Student: The target is V-type ATP synthase subunit F from Actinomycetes, with this sequence: MSDFVAALGENVLLEGFGLAGASVYVAETEEDVRRSWAQLIGHAGVVILTPRAARAIGPAVGDPHSPLTVVLSS

The starting design is a 91-residue minibinder: SNRIAAFAQSVRAAADLIIMLVGDDEELKKKAIEIAEEYIEKFEEKGGTEEAMEKLFKEIGKRMQEEFPGVPIDFEEFFKQEVKRIKKQYN

Folding the sequences together gives this model.
Amino acid sequence: MSDFVAALGENVLLEGFGLAGASVYVAETEEDVRRSWAQLIGHAGVVILTPRAARAIGPAVGDPHSPLTVVLSS
Amino acid sequence: SNRIAAFAQSVRAAADLIIMLVGDDEELKKKAIEIAEEYIEKFEEKGGTEEAMEKLFKEIGKRMQEEFPGVPIDFEEFFKQEVKRIKKQYN
């Protein structure tokens, strides 16, 4: 299993994570968030989410088959 | 396969994120590792019970929030979510 860290959400909140080594998935709409989330299931070990991205994904973030999720501080 | 392994996975994931995000601050990296191992050991000593998991996740969430204020992660919320996820897996 890959242990890579992804970051998903609006660009302005994620600018520094790419430099730290995360794979950044910019998504400015709920639709783009859900699309990127679907790509990350089964591939990412941990997904860092902006608060808006976490709300767009909803209850699935707690699912045992989903990646571990971490929501940014607002 | 058991609750201890799941707890350790959650705690180490949080520590690994701290290590990634504090850059070259070796003292903060060492602190993150020490806190993670402290809580895993505490959970093992308490027998890996669901009650102990809830208490220790709440405690480590507060501790990491206090010790790593420069890290933009909501650790209390992360461990709150991890309680729910692990309960689903073992109930």

How does it sit on the target?

Tutor: Every structure and outcome here is computed, and nothing has been measured. On the binder's first helix, Q9 lies against target L68, L17 against target V46, I48 and V70, M20 against target V5 and A20, and L21 against target F17. A binder loop, P72 through D74, forms backbone hydrogen bonds with target V71 and S73, while its I73 rests on target V70. On the binder's fourth helix, F78 covers target T69 and V70, and R85 meets target L68.

Student: The first step is Q89→L, on the binder's fourth helix. How does it fare?

Tutor: It is predicted to be beneficial. Q89 has no lasting contact with the target, whereas L89 settles against P64 in a target loop. Proline's nonpolar ring probably suits leucine better than a polar amide. Binder R85 also reaches P64 now, and binder M20 picks up target G21. This variant becomes the current lead.

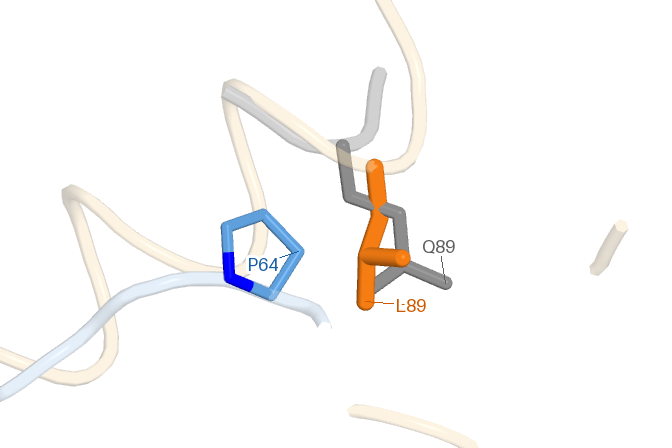
Q89→L is shown beside target P64, with the old side chain gray, the new one orange and the target's residues blue. The close-ups each come from a single predicted structure, whose polar contacts are dashed; only those that persist from model to model count as bonds in the text.

Student: What about Q9→Y, on the first helix?

Tutor: That replacement is predicted to be neutral. Tyrosine lies against target L68 just as glutamine does, so the aromatic ring finds no new partner, and binder M20 loses touch with target V5. The current lead keeps Q9.

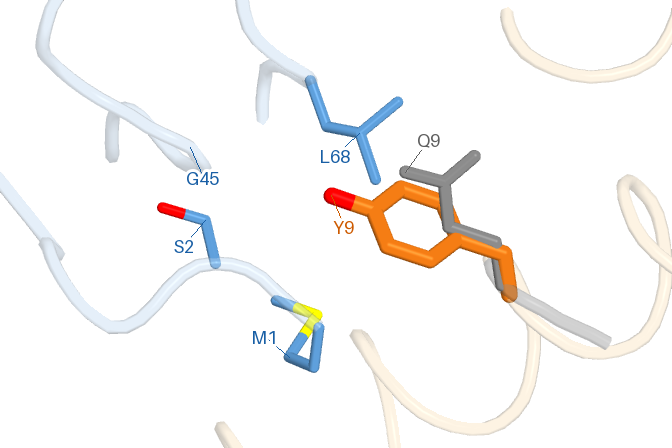
Q9→Y is shown with target M1, S2, G45 and L68.

Student: And E82→Q, on the fourth helix?

Tutor: It is predicted to be deleterious. E82 only grazes target L68, yet with glutamine the binder has no reliable placement on the target. So faint a contact doesn't explain the result. The negative charge may matter within the binder itself, though that is conjecture. E82 stays.

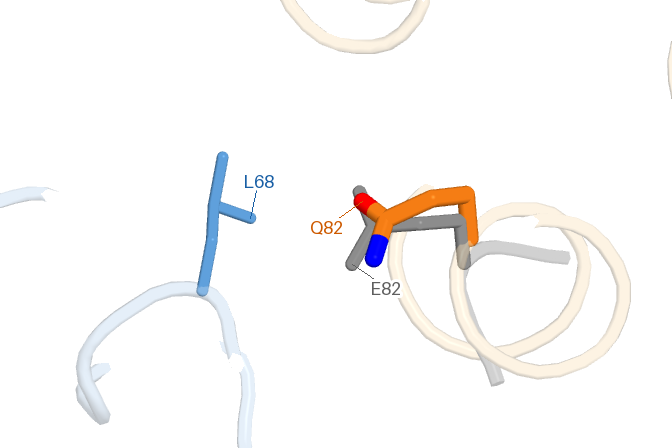
E82→Q appears near target L68.

Student: What does Q9→R do?

Tutor: It is predicted to be neutral. Arginine keeps the contact with target L68 and stretches to target M1, while binder M20 slips away from target G21. Touching the end of a chain, which is often mobile, may be worth little. The current lead is unchanged.

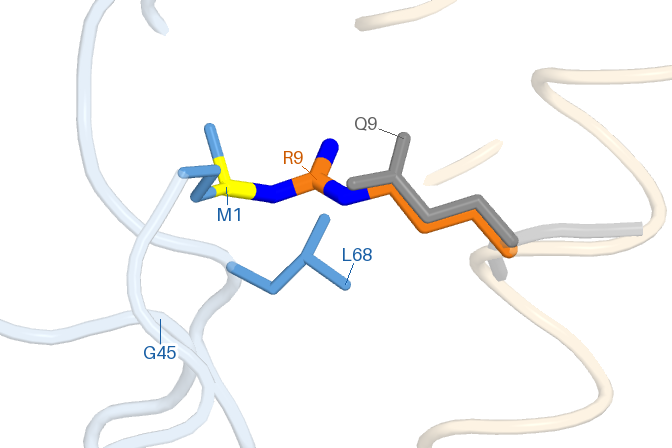
Q9→R is drawn with target M1, G45 and L68.

Student: How does M20→L, on the first helix, compare?

Tutor: This step is predicted to be deleterious. Binder M20 fits against target V5, A20, G21 and A22, and the leucine variant cannot be placed with confidence. Both side chains are hydrophobic, so shape is the likelier issue: slender, flexible methionine may follow this patch of small residues better than forked leucine. M20 is retained.

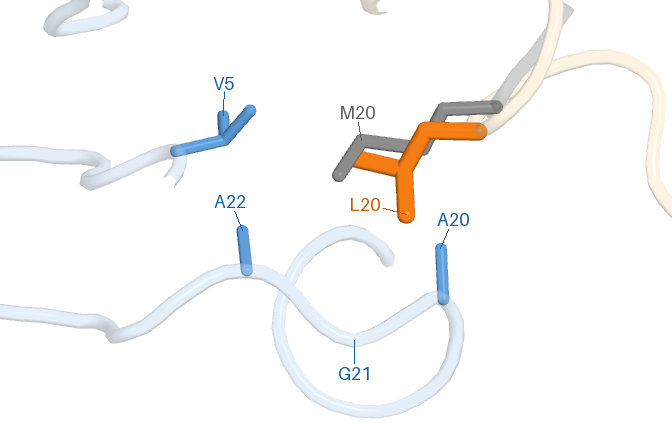
M20→L is shown against target V5, A20, G21 and A22.

Student: What happens with E82→D?

Tutor: It is predicted to be strongly deleterious, and is not kept. Where glutamate brushes target L68, aspartate leaves the binding arrangement uncertain. Aspartate preserves the charge but is shorter, while glutamine preserves the length without the charge, so the position may need both. Again, the target contacts don't show why.

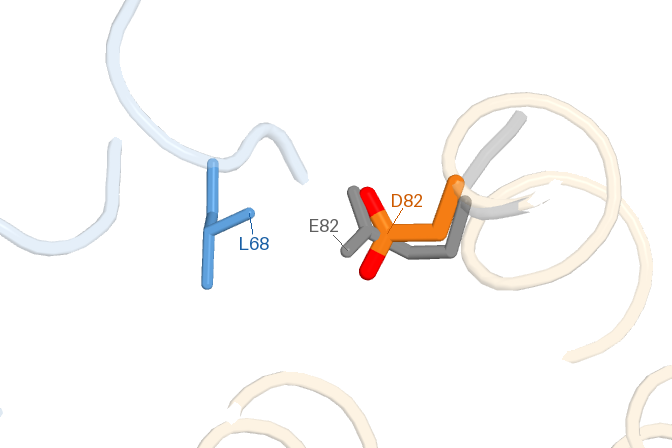
E82→D is drawn beside target L68.

Student: And L21→A, on the first helix?

Tutor: The predicted effect is strongly deleterious. Binder L21 leans on F17 in a target helix, and with alanine no dependable complex emerges. A lone methyl group is probably too short to cover that aromatic ring. The current lead keeps its leucine.

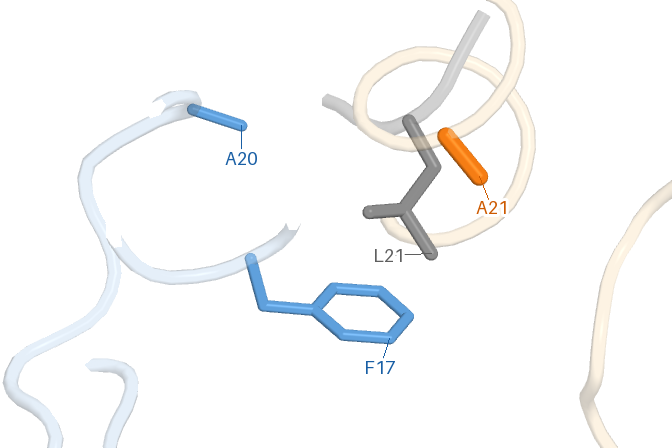
L21→A appears with target F17 and A20.

Student: What comes of F78→K, on the fourth helix?

Tutor: This too is predicted to be strongly deleterious. F78 lies across T69 and V70 on a target strand, whereas the lysine variant has no convincing docked position. The replacement removes a broad nonpolar face and would put a charge where water is probably scarce, which is usually costly. F78 remains.

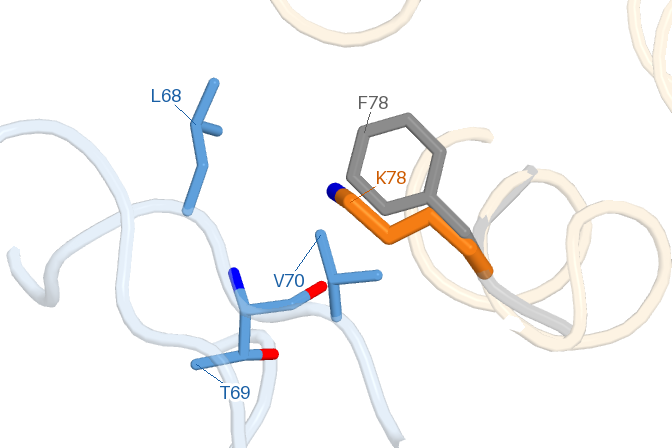
F78→K is shown with target L68, T69 and V70, the variant laid onto the earlier design's pose.

Student: How about E77→L, one position earlier?

Tutor: That step is predicted to be strongly beneficial. E77 makes no persistent contact with the target, but L77 rests on target V71. The binder loop already hydrogen-bonds to that valine's backbone, so leucine plausibly adds hydrophobic burial right beside the pairing. The current lead now carries Q89→L + E77→L.

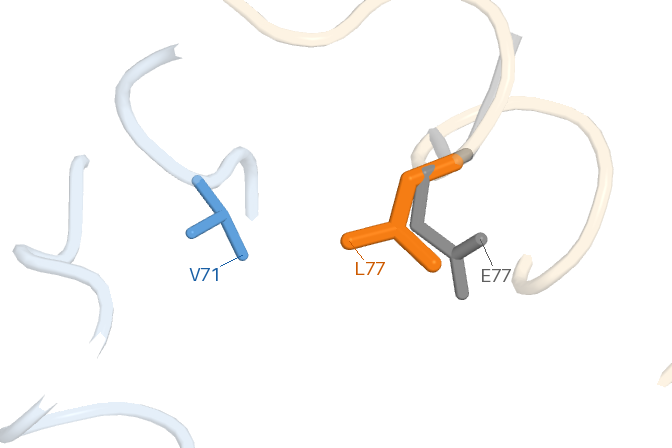
E77→L is shown next to target V71.

Student: What does L17→V do on the first helix?

Tutor: It is predicted to be beneficial. L17 touches target V46, I48 and V70, while V17 keeps only V70, and binder Q9 picks up target L68 again. The shrinking contact doesn't by itself explain a gain. Perhaps the smaller side chain lets the helix sit more comfortably against the target's strands. The replacement joins the current lead.

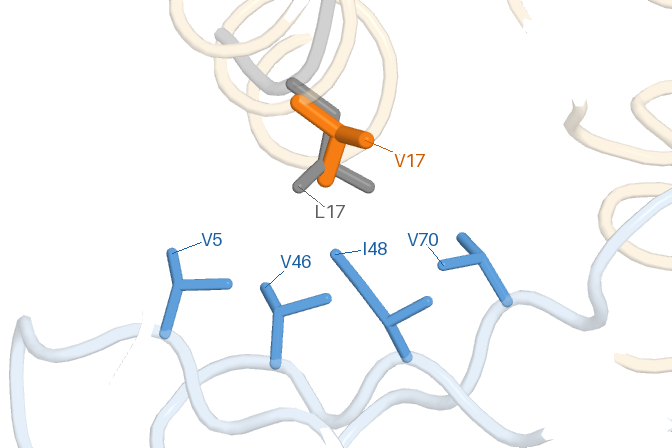
L17→V is drawn among target V5, V46, I48 and V70.

Student: And Q81→T, on the fourth helix?

Tutor: The predicted outcome is strongly deleterious. In the current lead, Q81 forms a hydrogen bond with target T69, and with threonine the binder's placement becomes unreliable. Threonine can also hydrogen-bond, but it is probably too short to span the gap, and its branching near the backbone suits a helix less well. Q81 stays.

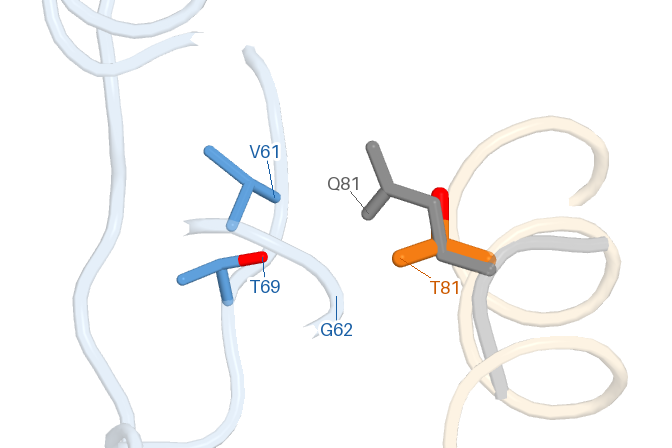
Q81→T appears with target V61, G62 and T69.

Student: What is the outcome of M20→G?

Tutor: It is predicted to be strongly deleterious. Glycine has no side chain to lay over target V5, A20, G21 and A22, and no trustworthy bound structure results. Losing that cover is a likely cause, and glycine's flexibility may loosen the helix as well. Methionine is kept.

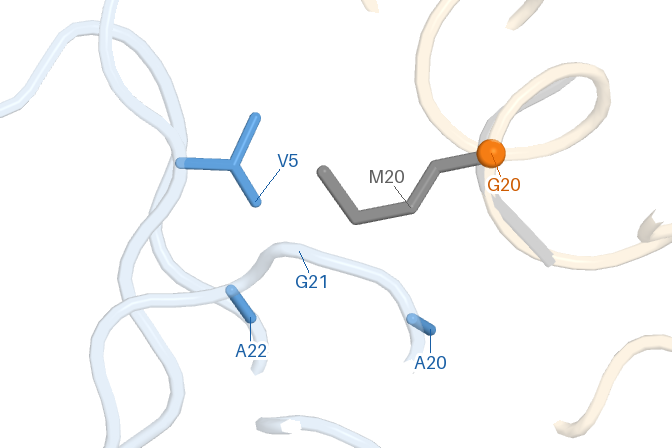
M20→G is shown with target V5, A20, G21 and A22, the variant overlaid on the earlier design's pose.

Student: How does Q9→M turn out?

Tutor: This replacement is predicted to be neutral. Methionine trades glutamine's contact with target L68 for one with target M1. Aromatic, charged and now flexible nonpolar side chains all make little difference here, which suggests that the position contributes little. The current lead stands.

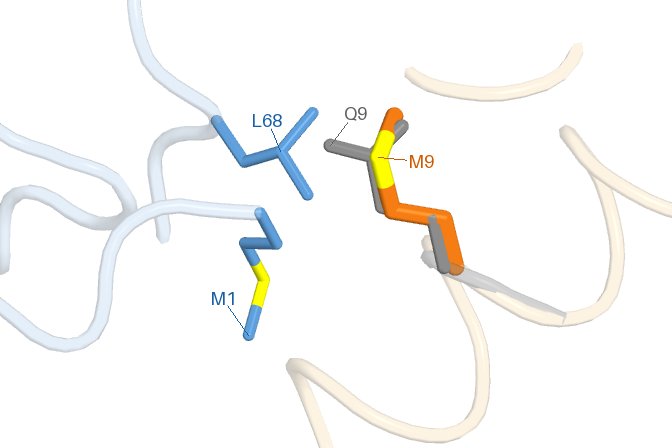
Q9→M is drawn with target M1 and L68.

Student: What about L21→F?

Tutor: That is predicted to be strongly deleterious. Phenylalanine keeps leucine's contact with target F17 and also reaches target I48, so the contacts alone don't account for the loss. Taken with the alanine result, it suggests a site that is particular about size, where a rigid ring may crowd its neighbours. L21 is retained.

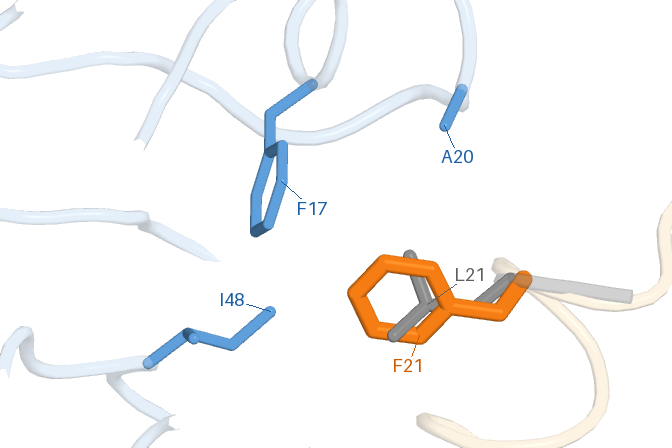
L21→F is shown with target F17, A20 and I48.

Student: How does D74→P fare, in the binder's loop?

Tutor: This step is predicted to be strongly deleterious. The backbone of binder D74 hydrogen-bonds to the backbone of target V71, and with proline it is unclear how the binder would sit. Proline has no amide hydrogen to donate, and its ring restricts the backbone's shape, so it probably disrupts this pairing. The current lead keeps D74.

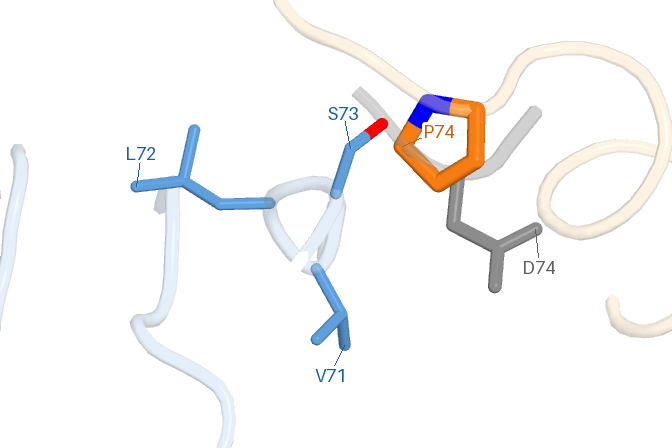
D74→P is drawn with target V71, L72 and S73.

Student: And M20→L, now in a binder that has L77 and V17?

Tutor: Once more it is predicted to be deleterious, so M20 stays. This time the complex can be modelled: leucine meets target V5, A20, G21 and A22, as methionine does, and binder V17 gains target I48. Since no partner is lost, the difference presumably lies in how well each side chain fits the patch.

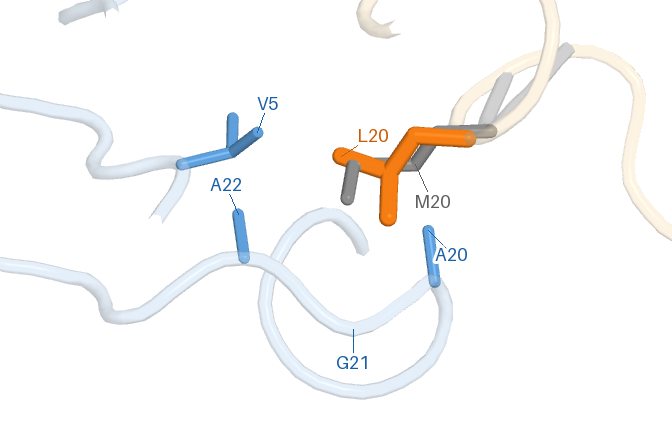
M20→L appears with target V5, A20, G21 and A22.

Student: Which design comes out best overall?

Tutor: The one carrying L17→V + E77→L + Q89→L. It is predicted to be far better than the start, and its interface is modelled with confidence. Its sequence is: SNRIAAFAQSVRAAADVIIMLVGDDEELKKKAIEIAEEYIEKFEEKGGTEEAMEKLFKEIGKRMQEEFPGVPIDFELFFKQEVKRIKKLYN

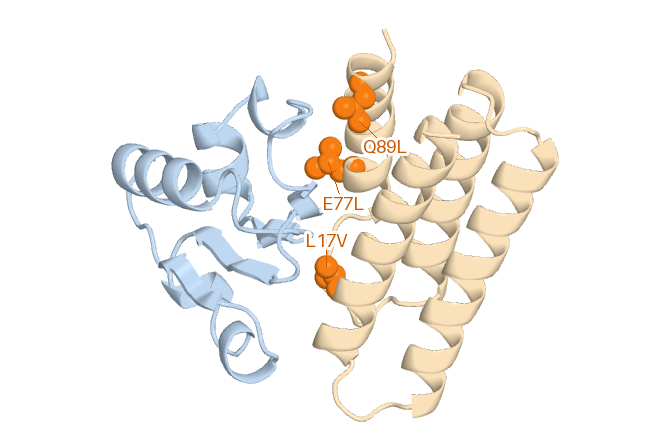
The whole final complex is shown with the target pale blue, the binder pale orange and the side chains from L17→V + E77→L + Q89→L as orange spheres.

Student: So what does this target want from a binder?

Tutor: The predictions favor a largely nonpolar face, closely fitted and supported by a few hydrogen bonds. On the binder's first helix, that means flexible methionine at 20 over target V5, A20, G21 and A22, a mid-sized leucine at 21 against target F17, and compact valine at 17 against target V70. The binder loop from 72 to 74 needs a backbone able to pair with target V71 and S73. On the fourth helix, they favor leucines at 77 and 89 to cover target V71 and P64, phenylalanine at 78 across target T69 and V70, and glutamine at 81, long enough to hydrogen-bond to T69. Glutamate is preferred at 82 despite its faint contact, while position 9 accepts quite different side chains.

They argue against leucine or glycine at binder position 20, a much smaller or bulkier residue at 21, proline at 74, a positive charge at 78, and shorter side chains at 81 or 82. Touching more target residues is no guarantee of a predicted gain, and the fit of each side chain appears to matter more.